A methionine on a loop, flanked by the aromatic side chains of neighbouring helices, marks this site on RidA, an enamine deaminase of the YjgF/YER057c/UK114 family from Pseudomonadota. The binder is a nanobody of 118 residues.

Target sequence: MSEFMVNFIAFNESRDTCQMVLVEGPWDGDIEDHLRGLQDRMFGCLNAALDGQLAAQFPEAKGLNVLIRIDCYDVPRDEVEAFFGRFTDGIAAMSDYSAAGSPYVCQFLFEISFDTVADA

Starting nanobody: EVQLVESGGRLVRTGGSLRLSCAASGSPSIINHVGWFRQAPGKEREVVALIKMKDILKWHADFVKGRFTISRDNAKNTVYLQMNSLKPEDTAVYYCAAEDFVRGDDYWGQGTQVTVSS

The two are predicted to dock like this:
Amino acid sequence: MSEFMVNFIAFNESRDTCQMVLVEGPWDGDIEDHLRGLQDRMFGCLNAALDGQLAAQFPEAKGLNVLIRIDCYDVPRDEVEAFFGRFTDGIAAMSDYSAAGSPYVCQFLFEISFDTVADA
Amino acid sequence: EVQLVESGGRLVRTGGSLRLSCAASGSPSIINHVGWFRQAPGKEREVVALIKMKDILKWHADFVKGRFTISRDNAKNTVYLQMNSLKPEDTAVYYCAAEDFVRGDDYWGQGTQVTVSS
Repeated sequence: MSEFMVNFIAFNESRDTCQMVLVEGPWDGDIEDHLRGLQDRMFGCLNAALDGQLAAQFPEAKGLNVLIRIDCYDVPRDEVEAFFGRFTDGIAAMSDYSAAGSPYVCQFLFEISFDTVADA
Repeated sequence: EVQLVESGGRLVRTGGSLRLSCAASGSPSIINHVGWFRQAPGKEREVVALIKMKDILKWHADFVKGRFTISRDNAKNTVYLQMNSLKPEDTAVYYCAAEDFVRGDDYWGQGTQVTVSS
């Protein structure tokens, strides 16, 4: 049974969305290795939401939207954005499947932000 | 170094059963979105079954529904295609393929031949 690895859980003000927040960076070394790690974290979050692990830990999340939010600090922006776009496009087709079958998730939403270390 | 290797294809009689395996190496996340495809001589490659999000989301093409089942064994990093009630029109090279969001490419195995005789 996989454990999901989030930095924190937050609910939006209207409480229709559970935010699973992943903090990434700073990254050094091989960018592809880091991106595969991020991909594993994101799939872990999706799986935990769909199979009920999230709702078991946070019962108020059951049936809500789930926002996967990536807060990035000092990472290669262009490569991370390209990956994020491919990932979210691939998952968007799955929202039809999730709406048809999941008792735990209304829909998945995705957000990414980038903060840089101060410019030189 | 991500690799997909199919196995299990062979000659079987009409009405027989066969299980194909797709073993993945190189990255554990590669098998989250895997499909089985087939291509008969002179025909376009067609999707047979998909498994996404571990094994939570499964899809099978109408022409195999009720006969073929996709599944996976996470411990072995392997995806299977169980094929029952085989027909001569199921004769094809069967491929597994996986999406790679990190590189933006699909990975394909080399294929395994399934031949169904009357």

All structures and outcomes here come from computation, not experiment. Numbering runs sequentially along each chain and follows no antibody scheme. Each candidate mutates the parent sequence, the best nanobody so far, which changes only when a candidate outranks it.

## Positions 56 and 101

Q: Ile56 in CDR2 touches target Leu50, while Phe101 in CDR3 nestles among target Phe43, Phe83, Arg86, Phe87 and Gly90. Could asparagine in place of Ile56, with isoleucine in place of Phe101, weaken the interaction?

A: Yes, weaker binding is predicted, and no reliable pose emerges. Both mutations remove nonpolar surface, a plausible cause, but their effects cannot be separated.

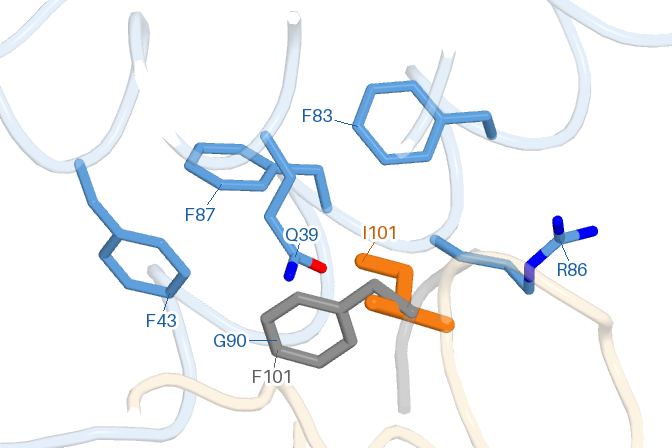
Isoleucine (orange) in place of Phe101 (gray), with target residues in blue, including Phe43, Phe83 and Phe87. Here and below, any dashes link polar atoms that lie close in one sampled model; the text follows the consensus of the predictions, so the two can differ.

## Position 103

Q: Arg103 in CDR3 forms a salt bridge with target Glu32, near the like charge of target Arg36. How should glycine in place of Arg103 rank?

A: Below the parent sequence in predicted binding. The placement is uncertain, but glycine may leave the loop too flexible.

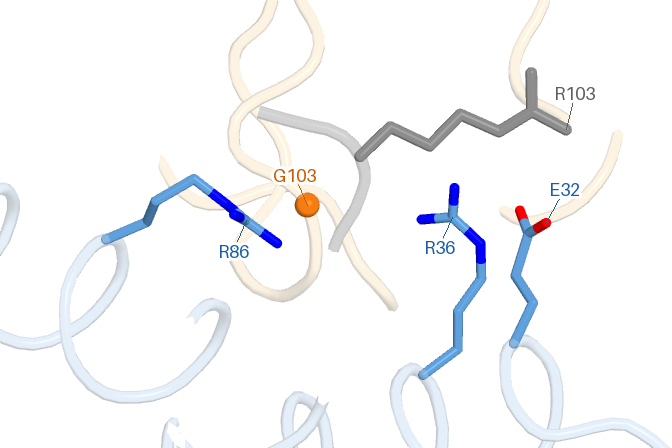
Glycine in place of Arg103, laid onto the parent's pose, with target Glu32, Arg36 and Arg86.

## Position 53

Q: Met53 in CDR2 rests against target Leu46, Leu50 and Met94. Is a candidate with isoleucine in place of Met53 worse at binding?

A: Yes, it is predicted to be worse, with no dependable pose. Branched isoleucine may not fit where flexible methionine does.

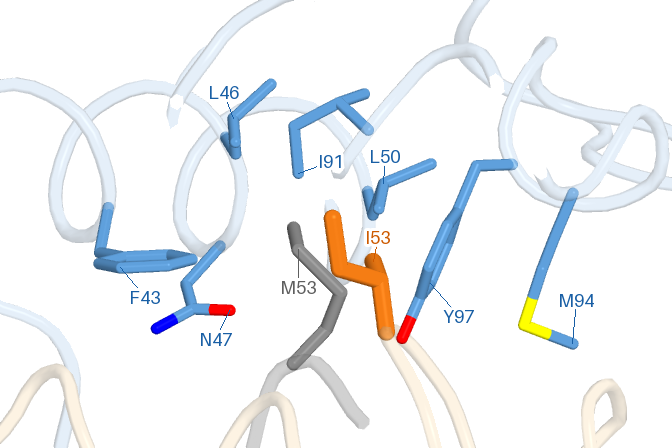
Isoleucine in place of Met53, with target Leu46, Leu50 and Met94.

## Position 57

Q: Leu57 in CDR2 contacts target Met94 and Tyr97. Would a candidate with arginine in place of Leu57 bind less well?

A: No, it is expected to bind about as well. In a shifted pose, arginine meets target Leu50 and Tyr97 and pairs with target Asp51. Losses elsewhere in CDR2 may offset these gains, and leucine stays.

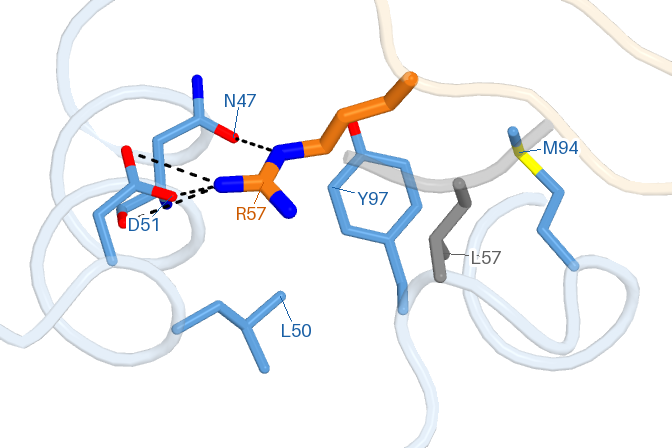
Arginine in place of Leu57, with target Leu50, Asp51 and Tyr97.

## Position 32

Q: Asn32 in CDR1 lies against target Phe43. Is binding preserved with arginine in place of Asn32?

A: No, predicted binding is reduced. No trustworthy pose shows why, though a long, positive side chain may be hard to accommodate here.

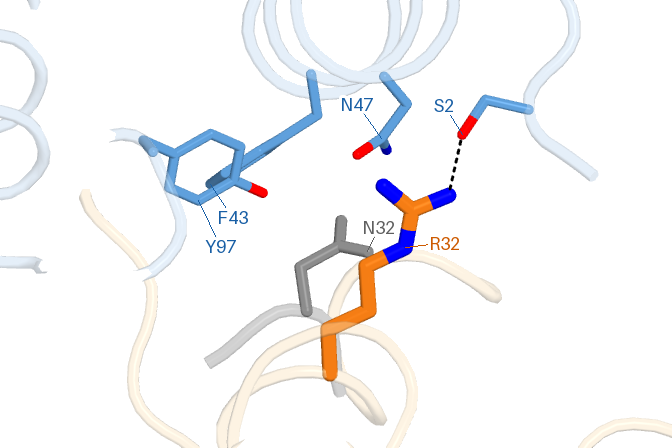
Arginine in place of Asn32, with target Phe43, Asn47 and Tyr97.

## Position 52

Q: Lys52 in CDR2 leans on target Met94. Which way does affinity move with leucine in place of Lys52?

A: Sharply upward in the prediction, so Leu52 is carried forward. The pose shifts, and leucine contacts target Phe43, Ile91 and Met94. This oily patch probably suits a hydrocarbon better than a charge that must shed water.

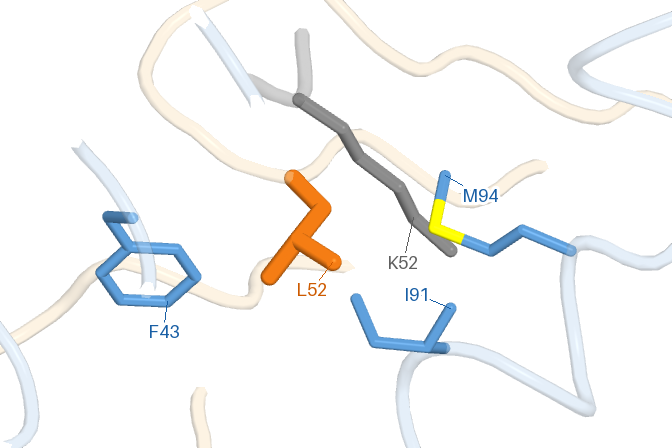
Leucine in place of Lys52, with target Phe43, Ile91 and Met94.

## Position 51

Q: Ile51 in CDR2 only grazes target Met94. Could leucine in place of Ile51 weaken the interaction?

A: Yes, a large loss is predicted. Leucine makes no lasting contact, and binder Ile30 and Trp59 lose target Arg36 and Met94, respectively. Isoleucine may support the loop's shape from within.

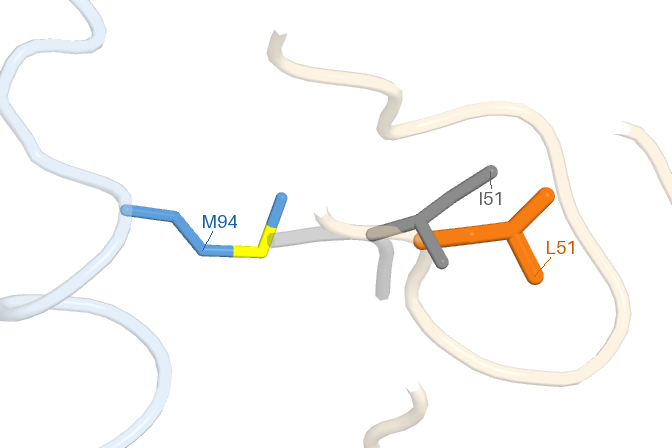
Leucine in place of Ile51, with target Met94.

## Position 57 again

Q: Leu57 now touches target Leu50, Met94 and Tyr97. How should phenylalanine in place of Leu57 rank?

A: Below the parent sequence, as computed. The ring keeps target Leu50 and Met94 but loses Tyr97, and binder Leu52 and Met53 also lose packing. Its rigid bulk may displace the loop.

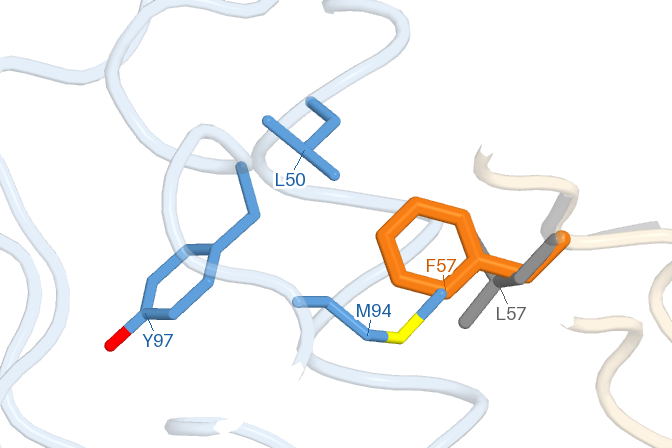
Phenylalanine in place of Leu57, the parent laid onto the new pose, with target Leu50, Met94 and Tyr97.

## Position 104

Q: Gly104 in CDR3 brushes target Arg86. Is a candidate with isoleucine in place of Gly104 worse at binding?

A: Yes, it is predicted to be far worse and cannot be placed reliably. The loop may need glycine's small size or backbone freedom.

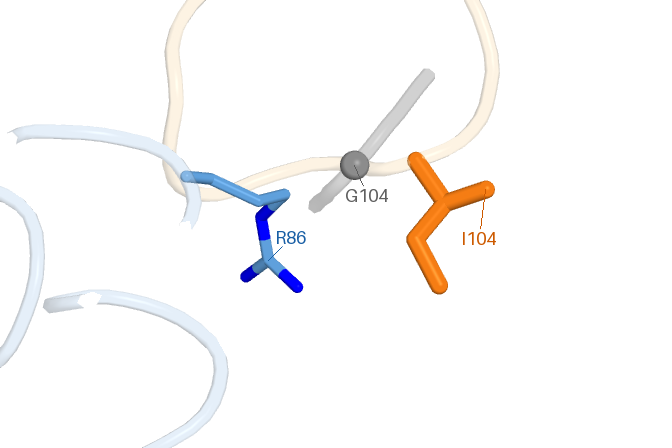
Isoleucine in place of Gly104, with target Arg86.

## Position 58

Q: Lys58 in CDR2 scarcely reaches target Met94 and Asp96. Would a candidate with leucine in place of Lys58 bind less well?

A: Yes, less well in the model. Leucine finds no stable partner, and binder Ile30, Leu52 and Met53 each lose a contact, suggesting an indirect effect.

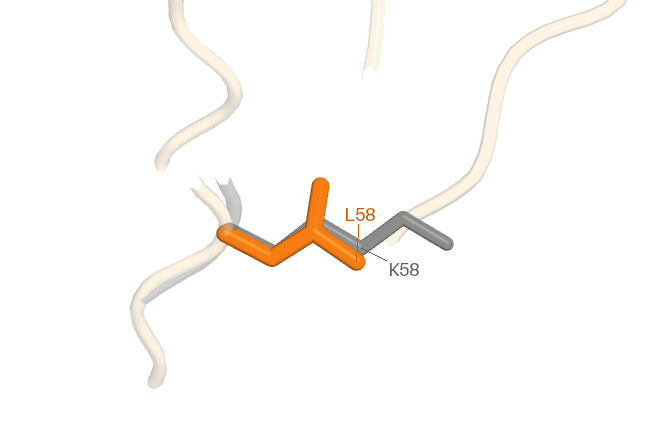
Leucine in place of Lys58, the parent laid onto the new pose, with no target residue near enough to draw.

## Position 55

Q: Asp55 in CDR2 has no consistent contact with the target. Is binding preserved with serine in place of Asp55?

A: Preserved and improved, by prediction, so Ser55 is kept. Serine touches target Phe43 and hydrogen-bonds to Asn47, while binder Lys54 gains a salt bridge to target Asp40. A small, neutral hydroxyl probably approaches this helix more easily than a carboxylate.

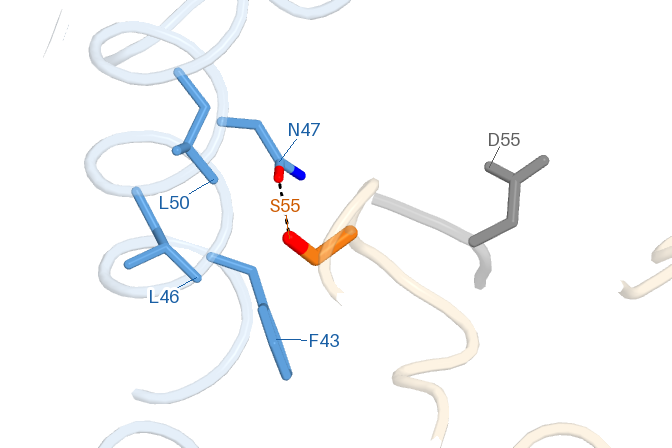
Serine in place of Asp55, the parent laid onto the new pose, with target Phe43 and Asn47.

## Positions 54 and 55

Q: Lys54 and Ser55 both engage target Phe43 and Asn47, and the lysine pairs with target Asp40. Which way does affinity move with glycine in place of each?

A: Steeply downward, as modelled. Neither glycine holds on to the target. Lost side chains and a looser loop may both matter, and neither mutation can be singled out.

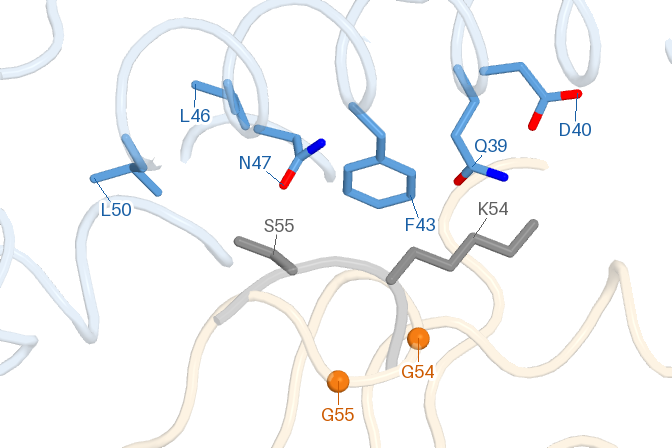
Glycines in place of Lys54 and Ser55, with target Asp40, Phe43 and Asn47.

## Positions 32 and 33

Q: In CDR1, Asn32 hydrogen-bonds to target Gln39 and touches Phe43, while binder His33 skims target Gly90 and Met94. Could aspartate in place of Asn32, with methionine in place of His33, weaken the interaction?

A: Unlikely; stronger binding is predicted, and both join the parent sequence. Aspartate keeps the hydrogen bond, and methionine settles on target Gly90 and Met94. Binder Lys54 trades target Asp40 for Gln39. Closer nonpolar packing may help, but neither mutation is tested alone.

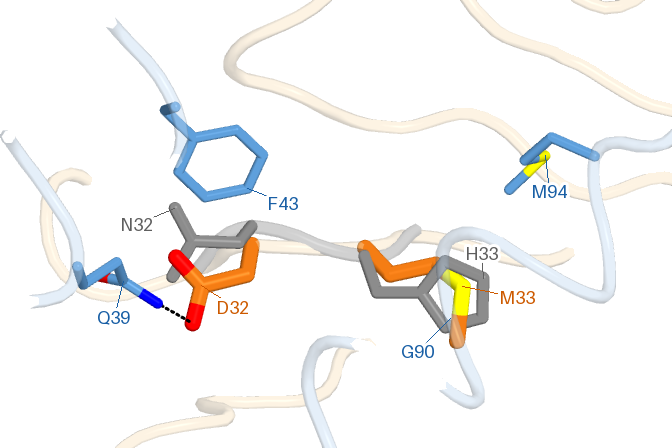
Aspartate and methionine in place of Asn32 and His33, with target Gln39, Gly90 and Met94.

## Position 100

Q: Asp100 in CDR3 forms a salt bridge with target Arg36. How should glutamate in place of Asp100 rank?

A: Level with the parent sequence in predicted binding. Glutamate comes near the like charge of target Glu32 but keeps the bridge, so either acid seems to serve.

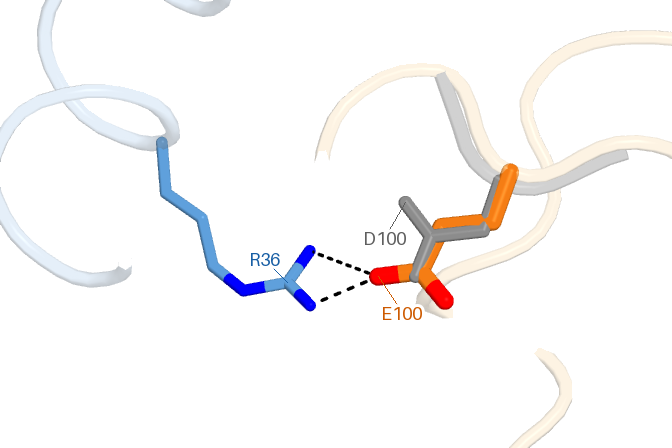
Glutamate in place of Asp100, with target Arg36.

## Position 50

Q: The binder's own Leu50, in CDR2, contacts target Met94. Is a candidate with phenylalanine in place of Leu50 worse at binding?

A: No, it is computed to be equivalent. The ring keeps target Met94 and adds Ala93, which apparently brings little.

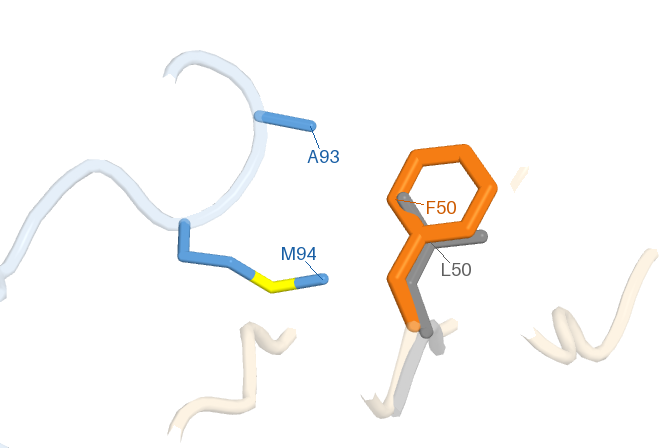
Phenylalanine in place of binder Leu50, with target Ala93 and Met94.

## Position 58 again

Q: Lys58 now just grazes target Met94. Would a candidate with glutamine in place of Lys58 bind less well?

A: No, about as well by prediction, with the same faint contact. Given the leucine result, polarity may matter more here than charge.

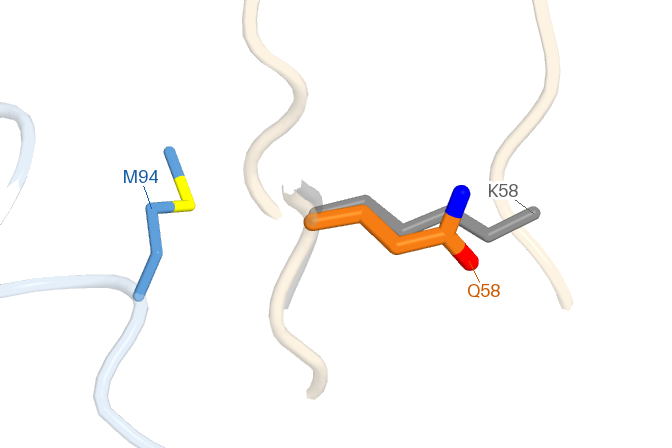
Glutamine in place of Lys58, with target Met94.

## Position 103 again

Q: Arg103 lies against target Glu32 in a salt bridge, still near target Arg36. Is binding preserved with glutamate in place of Arg103?

A: Yes, predicted binding is essentially preserved, although glutamate loses the bridge and faces a like charge on target Glu32. Relief of repulsion from target Arg36 may compensate. The lost bridge alone thus seems unlikely to explain the glycine result.

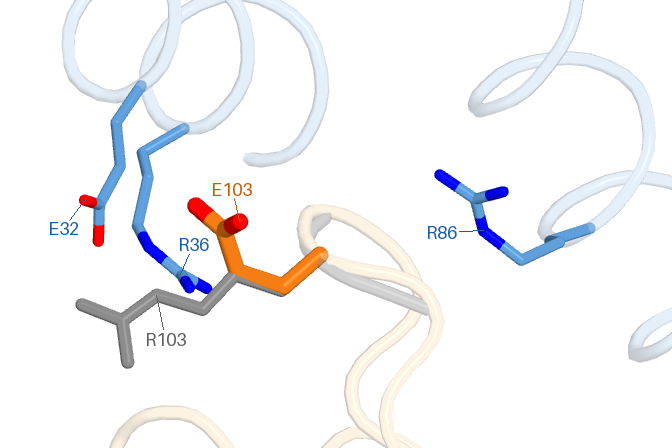
Glutamate in place of Arg103, with target Glu32, Arg36 and Arg86.

## Position 56

Q: Ile56 rests on target Leu50. Which way does affinity move with valine in place of Ile56?

A: Nowhere much; predicted affinity stays put. Valine only skims target Asn47, Leu50 and Ala100, but a new salt bridge from binder Lys65 to target Asp96 may make up the difference.

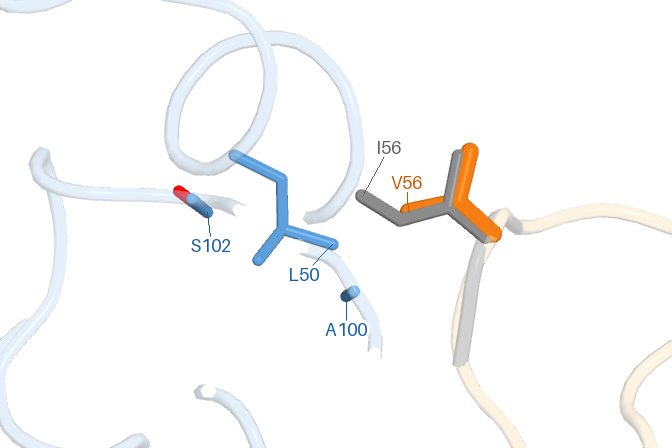
Valine in place of Ile56, with target Leu50, Ala100 and Ser102.

## What the predictions favor

The best design carries Asp32, Met33, Leu52 and Ser55. It is predicted to bind far better than the start, with a confidently modelled interface.

Final nanobody: EVQLVESGGRLVRTGGSLRLSCAASGSPSIIDMVGWFRQAPGKEREVVALILMKSILKWHADFVKGRFTISRDNAKNTVYLQMNSLKPEDTAVYYCAAEDFVRGDDYWGQGTQVTVSS

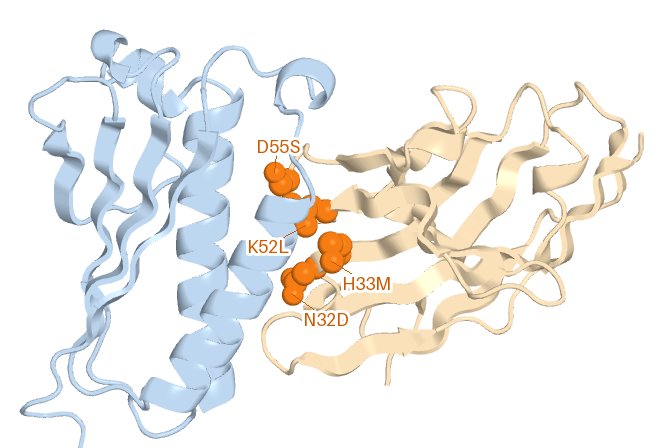
The final complex, with the target pale blue, the binder pale orange and side chains that differ from the start as orange spheres.

The predictions favor nonpolar side chains around target Met94, supplied by binder Met33, Leu50, Leu52, Leu57 and Trp59. In CDR3, Phe101 and Val102 cover the patch around target Phe83 and hydrogen-bond through their backbones to target Arg86. Polar groups suit the helix running from target Arg36 through Gln39 to Asn47, met by binder Asp32, Lys54, a small neutral Ser55 and either acid at 100.

The binder has some latitude, with phenylalanine at 50, valine at 56, glutamine at 58 and glutamate at 103 each ranking level. The predictions favor keeping Ile51 and Gly104, faint though their contacts are. They disfavor arginine at 32, lysine at 52, isoleucine at 53, aspartate at 55, phenylalanine at 57, leucine at 58, and glycine at 103 or at 54 and 55 together.